A binder at this site must suit a surface of mixed chemistry. Prolines, leucines and alanines offer nonpolar contact, while aspartates and exposed backbone groups need polar partners if they are to give up their water. The target is a head-tail connector protein from Hymenobacter, possibly a single domain of it, and the binder is a nanobody of 117 residues.

Target sequence: MPLPITLADAKAQCRIPDRDTAEDALLQSYLVVAGAVFEKLSKRSFDATGDEALTAGELAIAGQWLLLMVAHLYDTRQPVITDVRAVSVEVPKTLDFLMDLIRVPSL

Starting nanobody: QVQLVESGGGLVQAGGSLRLSCAASGITFTPLVVAWYRQDPGKQRALVARIFKDGSIVYDDSVKGRFTISRDNAKNTVHLQMNSLKPEDTAVYYCNAFIKEEAREYWGQGTQVTVSS

The two are predicted to dock like this:
Amino acid sequence: MPLPITLADAKAQCRIPDRDTAEDALLQSYLVVAGAVFEKLSKRSFDATGDEALTAGELAIAGQWLLLMVAHLYDTRQPVITDVRAVSVEVPKTLDFLMDLIRVPSL
Amino acid sequence: QVQLVESGGGLVQAGGSLRLSCAASGITFTPLVVAWYRQDPGKQRALVARIFKDGSIVYDDSVKGRFTISRDNAKNTVHLQMNSLKPEDTAVYYCNAFIKEEAREYWGQGTQVTVSS
């Protein structure tokens, strides 16, 4: 799954120093979960092409959504997820405004 | 001032190969996304390949298996290796980058690729 943010970006969002690698695997699993939840809720795909492709601006918004979602999973210490299709994750309401910008085509 | 400059275009026979390069100057931040677009005569620009900040890559279906995008962050360059070229690949190819920290999108001036029968 292509993502507009990296593990380093996620660590910075969670205030984890780059040299501290103890939770890298956990944060990587949160990136996978956050990406899957984004695509399910937005009905958009990061790997789409043609008319369905996310614009550069939409990717910037999605990137911010992903950072906030990973921080939420990290702050609540969500368990490691092995099947993203079975994921049931409560998304903070404060993220709805970012999602709405992507789900509704720009006028 | 960020500036993108494409090179490596030209005339090639069908079945041939070309390697496009995009050199970036004045970049302070790693782009959120870097891409190659192409514009067919009389048409809109179309996405050919995109590389995300995490290194993930997306190709348009028409070029999968023939084209390869790559990035060298140390040299601030992006490449498009184009193999098994077809006359339908004839277009102006543009390098594109979005830098989140500047909230700005940048385009190169384009390089012509012409594939003859």
């Amino acid at each position: 799954m292509p993502l507009p943010i990296t593990l380093a970006d996620a660590k910075a969002q969670c205030r984890i120093p780059d040299r501290d690698t103890a939770e890298d695997a956990l944060l990587q699993s949160y990136l996978v979960v956050a990406g899957a939840v984004f695509e399910k809720l937005s009905k958009r795909s990061f790997d789409a092409t043609g008319d369905e492709a996310l614009t550069a601006g939409e990717l910037a918004i999605a990137g911010q959504w992903l950072l906030l979602m990973v921080a939420h999973l990290y702050d609540t210490r969500q368990p490691v997820i092995t099947d993203v299709r079975a994921v049931s994750v409560e998304v903070p309401k404060t993220l709805d405004f970012l999602m709405d910008l992507i789900r509704v085509p720009s006028l | 001032q960020v500036q993108l400059v494409e090179s490596g275009g030209g005339l090639v026979q069908a079945g041939g190969s070309l390697r496009l390069s995009c050199a970036a100057s004045g970049i302070t931040f790693t782009p959120l996304v870097v891409a190659w677009y192409r514009q067919d005569p009389g048409k809109q620009r179309a996405l050919v390949a995109r590389i995300f900040k995490d290194g993930s890559i997306v190709y348009d279906d028409s070029v999968k298996g023939r084209f390869t995008i790559s990035r060298d962050n140390a040299k601030n360059t992006v490449h498009l290796q184009m193999n098994s070229l077809k006359p339908e690949d004839t277009a102006v190819y543009y390098c594109n980058a979005f830098i989140k920290e500047e909230a700005r999108e940048y385009w190169g001036q384009g390089t012509q690729v012409t594939v003859s029968s």

Residues are numbered sequentially along each chain, without an antibody numbering scheme, and every edit is to the binder. All structures and outcomes here are computed from predicted interfaces, not measured.

At the start, binder CDR2 lies along the target's N-terminal stretch, with Phe52 against target Pro2, Leu3, Pro4 and Leu59. Binder Arg50 hydrogen-bonds to the backbone of target Leu54, and binder Lys53 forms a salt bridge with target Asp9. CDR1 and CDR3 reach the target helix bearing Ala56, Leu59 and Ala60. Each variant is made from the best design so far and compared with it.

Problem: How does p.Val58Thr in CDR2 fare?

Solution: It ranks far lower and is dropped. Valine rests against target Pro2 and Asp47, whereas the threonine variant cannot be placed reliably on the target. The side chains are similar in shape, so the likely cost is a hydroxyl where a methyl group sat.

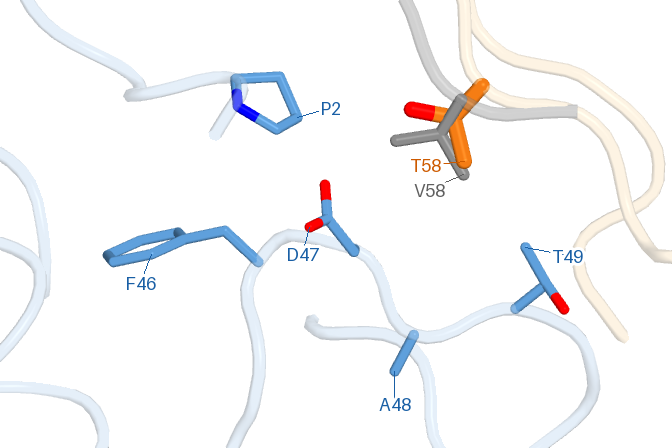
Binder p.Val58Thr near target Pro2 and Asp47, with the old side chain gray, the new one orange and target residues blue. In every panel, a dashed line is a polar contact in that particular model; the text counts only contacts that most of the models share.

Problem: What does p.Phe52Met in CDR2 do?

Solution: This edit is predicted to be strongly deleterious. The phenyl ring spans target Pro2, Leu3, Pro4 and Leu59, and without it no dependable binding mode emerges. Methionine is also nonpolar, which suggests that the broad, rigid face of the ring matters.

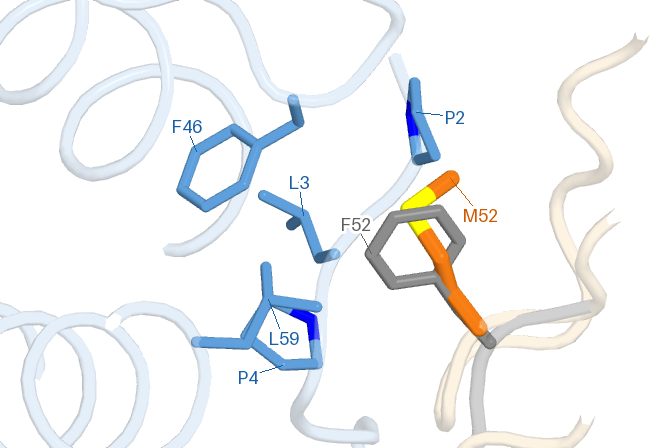
Binder p.Phe52Met, overlaid on the earlier pose, near target Pro2, Leu3, Pro4 and Leu59.

Problem: What follows from p.Asp54Gln in CDR2?

Solution: The edit is predicted to be neutral and is not kept. Glutamine preserves the hydrogen bond to the backbone of target Leu3, but leans on target Thr6 instead of Leu3. The binder framework gains contact with target Gly50 and binder Lys100 pairs with target Asp9, while CDR1 loses target Leu59 and Ala60. These changes may cancel, and the negative charge at 54 appears dispensable.

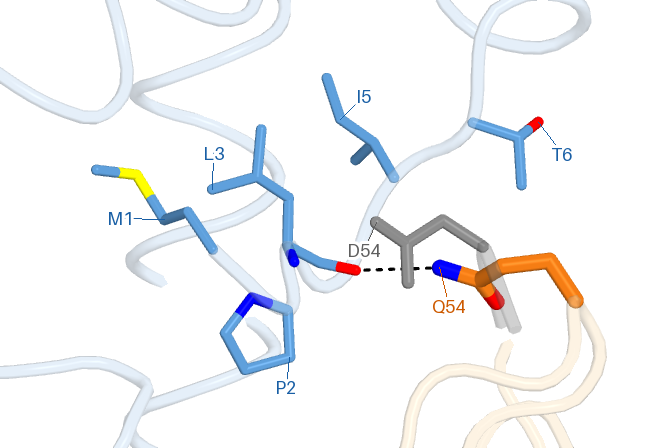
Binder p.Asp54Gln near target Leu3 and Thr6.

Problem: How do p.Leu32Met in CDR1 and p.Phe98Ala and p.Glu105Met in CDR3 fare together?

Solution: The variant ranks far lower, and its placement is uncertain. Binder Leu32 had touched target Pro4, Leu59 and Ala60, Phe98 had covered target Ala56 and Ala60, and Glu105 had only grazed target Ala56. Shrinking 98 to alanine could leave that helix uncovered, but no edit can be singled out.

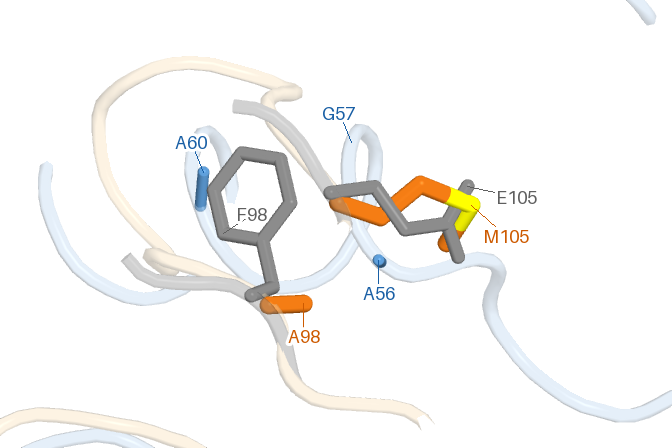
Binder p.Glu105Met and p.Phe98Ala, overlaid on the earlier pose, near target Ala56, Gly57 and Ala60.

Problem: What is the effect of p.Arg50Lys and p.Phe52Tyr in CDR2 with p.Phe98Ile in CDR3?

Solution: The set is predicted to be strongly deleterious, and no trustworthy complex results. Lysine may not reproduce arginine's bond to the target Leu54 backbone, tyrosine brings a hydroxyl to a nonpolar patch, and isoleucine changes the shape facing target Ala56. Any of these conservative-looking edits could be responsible.

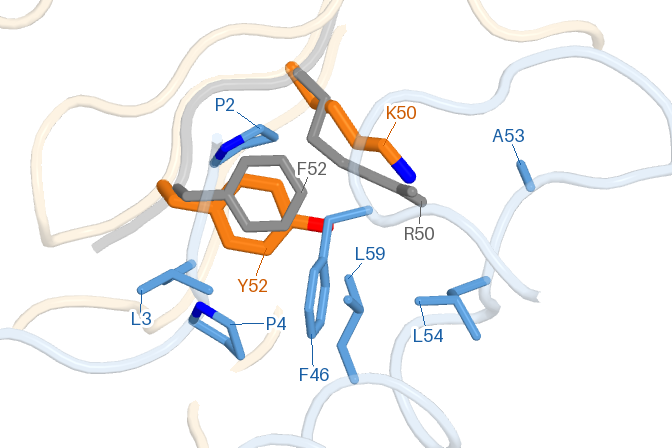
Binder p.Phe52Tyr and p.Arg50Lys, overlaid on the earlier pose, near target Pro2, Pro4, Leu54 and Leu59.

Problem: Where does p.Phe98Met in CDR3 rank?

Solution: It ranks higher and becomes the best design so far. Methionine keeps the ring's contacts with target Ala56 and Ala60 and adds Leu59, perhaps because a flexible chain can follow the helix surface. Binder Ala46 and Leu47 now meet target Gly50, the latter through a backbone hydrogen bond, and binder Glu105 settles against target Ala56. Binder Leu32 loses its contacts.

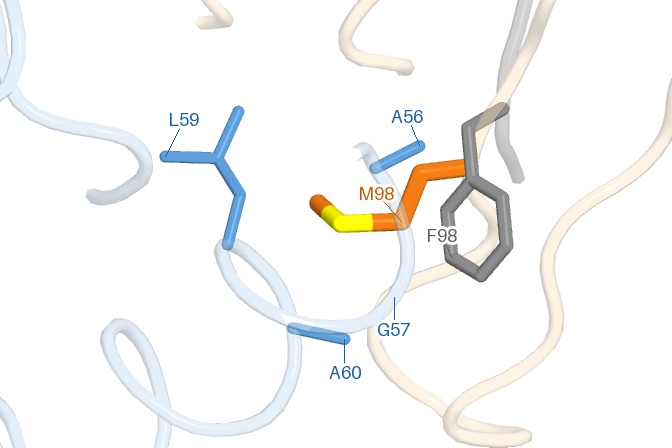
Binder p.Phe98Met near target Ala56, Leu59 and Ala60.

Problem: What do p.Arg50Trp and p.Asp54Asn in CDR2 do with p.Asn96Trp in CDR3?

Solution: Together they rank far lower, with no reliable placement. Binder Asp54 and Asn96 had only marginal contact, whereas Arg50 had bonded to the target Leu54 backbone and lain against target Leu59. Losing arginine is a plausible cause, as is crowding by the bulky tryptophans.

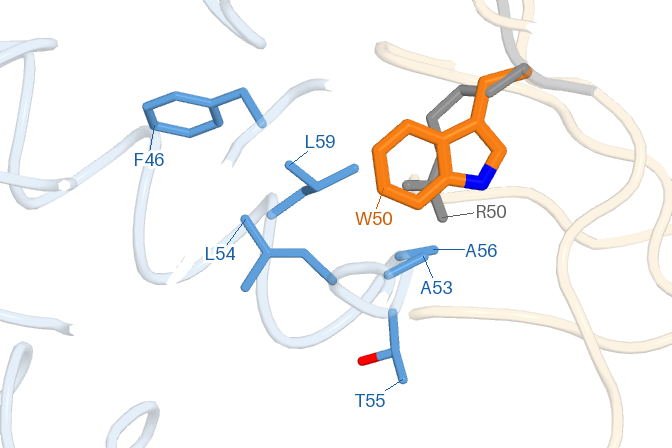
Binder p.Arg50Trp, overlaid on the earlier pose, near target Leu54, Ala56 and Leu59.

Problem: How does p.Lys53Arg in CDR2 fare?

Solution: It is predicted to be beneficial and is carried forward alongside Met98. The salt bridge with target Asp9 remains, and contact with target Thr6 gives way to a hydrogen bond to the backbone of target Pro4. Arginine's guanidinium group has several hydrogen-bond donors, which probably lets it serve the carboxylate and a backbone carbonyl at once.

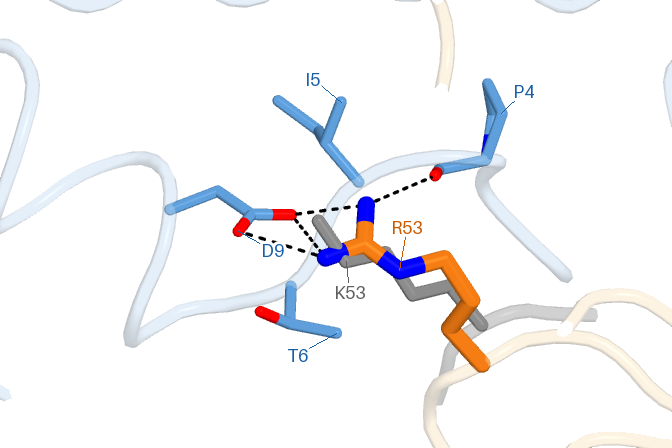
Binder p.Lys53Arg near target Pro4, Thr6 and Asp9.

Problem: What follows from p.Ser56Asp in CDR2?

Solution: The variant falls far down the ranking, and its binding mode is unresolved. Serine sits against target Pro2. A carboxylate there would probably shed water without gaining a partner, since proline offers neither a positive charge nor a backbone NH.

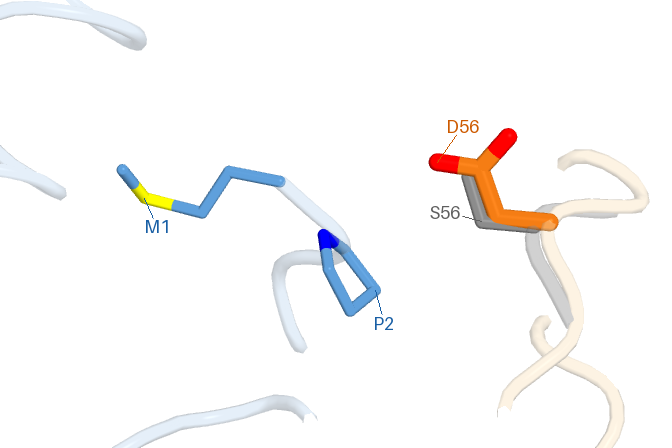
Binder p.Ser56Asp, overlaid on the earlier pose, near target Met1 and Pro2.

Problem: What does p.Phe52Met do with Met98 and Arg53 in place?

Solution: It again ranks far lower. This time contacts can be read: methionine retains target Pro2 and Leu3 and picks up Pro4, but loses Leu59. The ring may help by linking the target's N-terminal stretch to its helix, though this small exchange does not fully explain so large a drop.

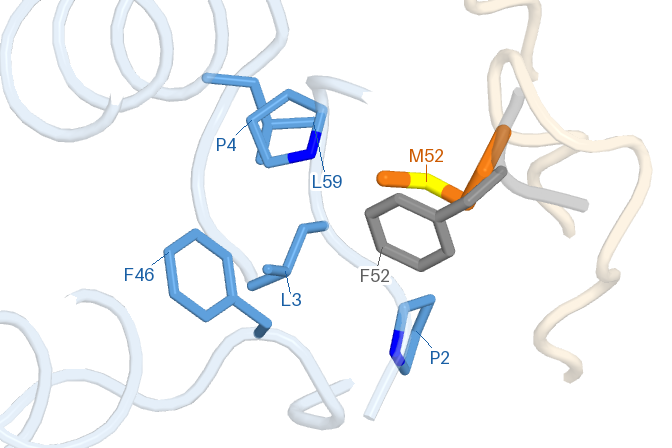
Binder p.Phe52Met near target Pro2, Leu3, Pro4 and Leu59.

Problem: What is the effect of p.Met98Phe, which restores the starting CDR3 residue?

Solution: The reversal is predicted to be deleterious, so Met98 stays. Here methionine touches target Ala56 and Leu59, while phenylalanine touches Ala56, Gly57 and Ala60. Binder Val33 regains target Leu59, yet the variant still ranks lower. Both directions of the swap suggest that reaching Leu59 from position 98 is useful.

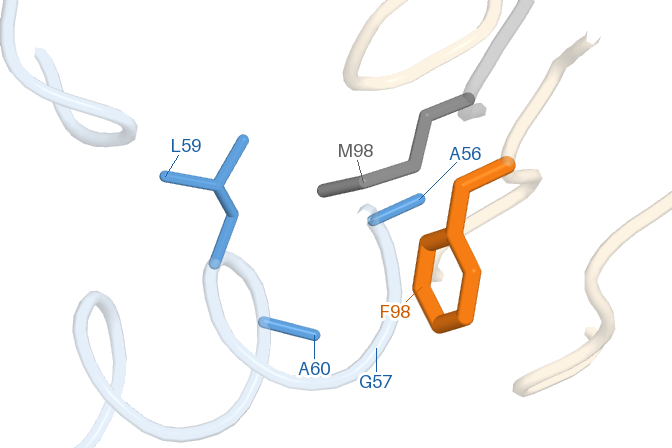
Binder p.Met98Phe near target Ala56, Gly57, Leu59 and Ala60.

Problem: Where does p.Phe52Arg in CDR2 rank?

Solution: It ranks far lower and yields no credible complex. The edit removes the ring from target Pro2, Leu3 and Leu59 and puts a charge among these nonpolar residues. As with methionine, a flexible chain seems a poor substitute for the ring.

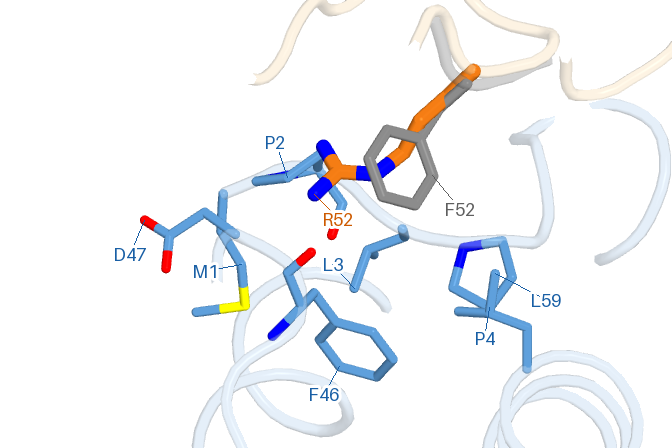
Binder p.Phe52Arg, overlaid on the earlier pose, near target Pro2, Leu3, Pro4 and Leu59.

Problem: How do p.Arg50Glu, p.Phe52Leu and p.Arg53Leu, all in CDR2, fare together?

Solution: They are predicted to be strongly deleterious, leaving the pose in doubt. Glutamate cannot donate arginine's hydrogen bond to the target Leu54 backbone, leucine at 52 lacks the ring, and leucine at 53 cannot pair with target Asp9. Their separate costs are unknown.

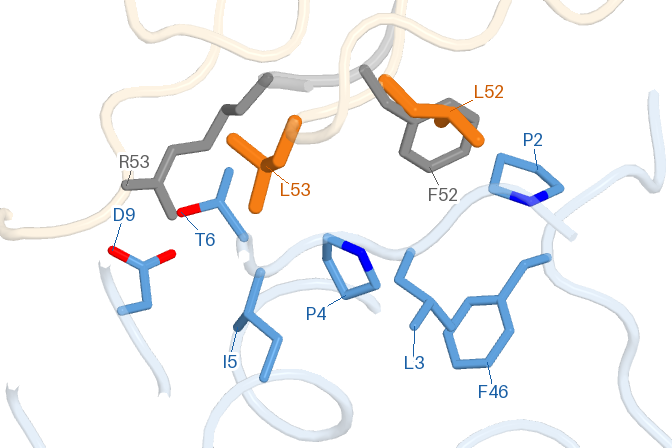
Binder p.Phe52Leu and p.Arg53Leu, overlaid on the earlier pose, near target Pro2, Pro4 and Asp9.

Problem: What follows from p.Val58Asn in CDR2 with p.Met98Phe and p.Ala103Glu in CDR3?

Solution: This variant ranks far lower, and its placement is unreliable. Binder Val58 had rested on target Asp47, Met98 on target Ala56 and Leu59, and Ala103 had only brushed target Gly57 and Ala60. Phenylalanine at 98 is already unfavorable alone, and a polar residue at 58 may add to the cost, as the threonine variant suggests.

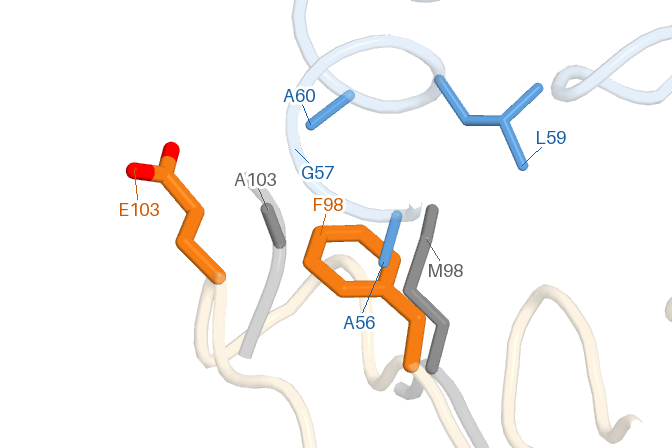
Binder p.Met98Phe and p.Ala103Glu near target Ala56, Gly57, Leu59 and Ala60.

Problem: What do p.Leu32Asn in CDR1, p.Ser56Asn in CDR2 and p.Lys100Gln in CDR3 do together?

Solution: The variant ranks higher, and all three edits are carried forward. Binder Leu32 and Lys100 had no persistent contact. Asn32 now hydrogen-bonds to target Asp9 and the Pro4 backbone, while Gln100 lies against target Ile5 and Gly63 and bonds to the target Ala60 backbone. Binder Asn56 stays on target Pro2, so an uncharged amide appears tolerated where aspartate is not.

The nanobody also shifts. Its Val33 gains target Pro4 and Leu59 and its Phe52 regains target Pro4, while the framework lets go of target Thr49 and Gly50. The new hydrogen bonds plausibly help, but the credit belongs to the set.

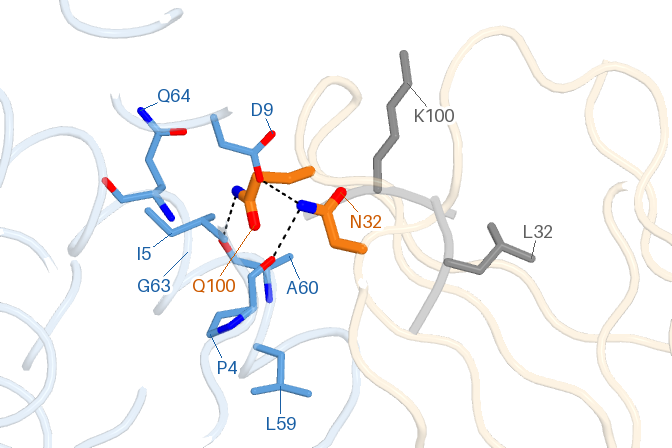
Binder p.Lys100Gln and p.Leu32Asn near target Pro4, Ile5, Asp9, Ala60 and Gly63.

Problem: What is the effect of p.Asp54Thr and p.Val58His in CDR2 with p.Glu105Thr in CDR3?

Solution: The combination is predicted to be strongly deleterious. Binder Thr54 remains peripheral, His58 keeps target Asp47 and adds Thr49, and Thr105 keeps target Ala56. Binder Met98 trades target Ala56 for Pro4, and Gln100 gains target Leu67. These contacts do not explain the drop, although this is another unfavorable variant with a more polar residue at 58.

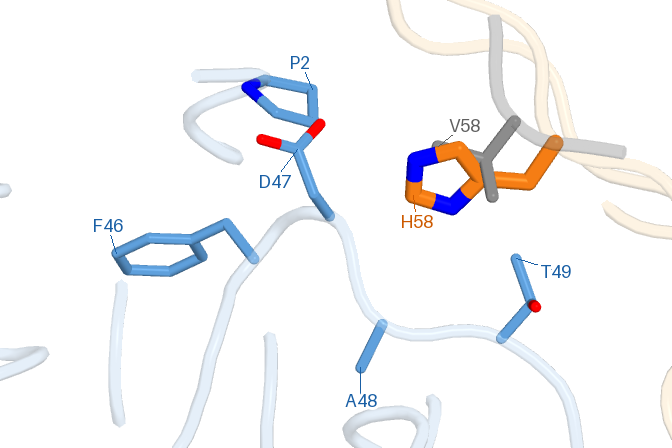
Binder p.Val58His near target Pro2, Asp47 and Thr49.

Problem: How do p.Arg50Leu and p.Arg53Lys in CDR2 fare with p.Glu101Asp in CDR3?

Solution: They rank far lower, and no pose can be trusted. Leucine cannot make Arg50's hydrogen bond to target Leu54, and lysine undoes an earlier gain beside target Asp9. Aspartate at 101 keeps a negative charge where glutamate sat close to that same acid. The first two edits are the likelier causes, though neither is isolated here.

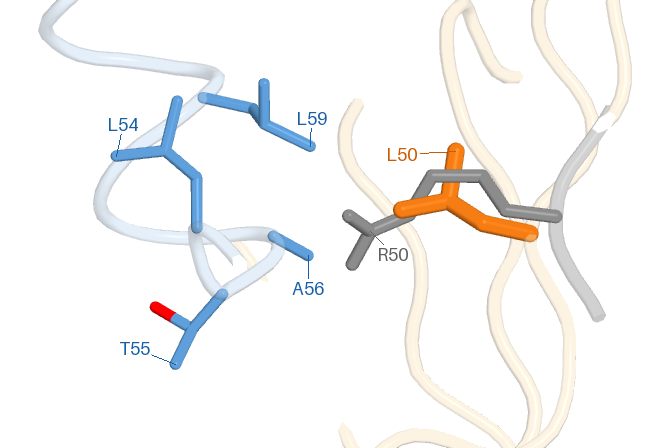
Binder p.Arg50Leu near target Leu54, Ala56 and Leu59.

Problem: What does p.Ala103Glu in CDR3 do on its own?

Solution: It leaves the ranking about level and is not kept. Alanine grazes target Ala60, and glutamate grazes target Gln64. The position probably lies at the rim, where a charge can stay in water.

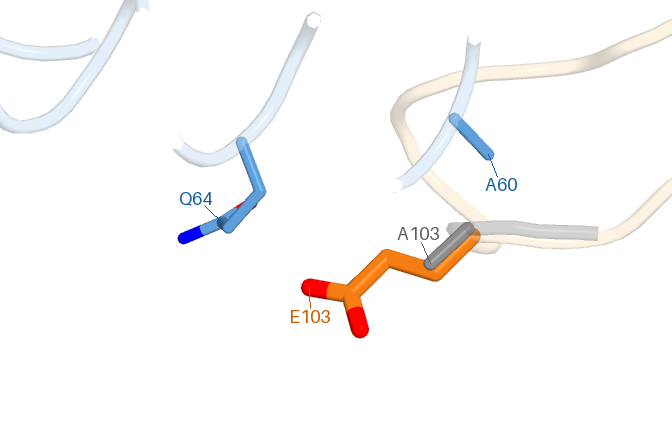
Binder p.Ala103Glu near target Ala60 and Gln64.

The best design overall carries p.Leu32Asn, p.Lys53Arg, p.Ser56Asn, p.Phe98Met and p.Lys100Gln. It ranks far higher than the start, and its interface is predicted with confidence.

Final nanobody: QVQLVESGGGLVQAGGSLRLSCAASGITFTPNVVAWYRQDPGKQRALVARIFRDGNIVYDDSVKGRFTISRDNAKNTVHLQMNSLKPEDTAVYYCNAMIQEEAREYWGQGTQVTVSS

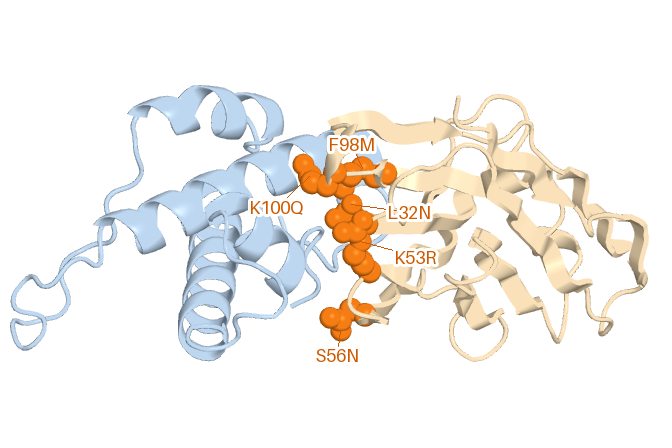
The whole final complex, with the target pale blue, the binder pale orange and side chains that differ from the start as orange spheres.

For this target, the predictions favor a nonpolar center: binder Phe52 over target Pro2, Leu3 and Pro4, flexible Met98 along target Ala56, Leu59 and Ala60, and Val58 against target Asp47. Around it they favor hydrogen-bond donors. Binder Arg53 pairs with target Asp9, and Arg50 reaches the target Leu54 backbone, although Arg50 is only ever replaced alongside other edits. Asn32 and Gln100, favored as a set with Asn56, add bonds to target Asp9 and to the backbone of target Pro4 and Ala60.

Binder positions 54 and 103 each tolerate the edit tested alone there. The predictions argue against replacing Phe52, making position 58 polar, putting a negative charge at 56, or giving up either arginine.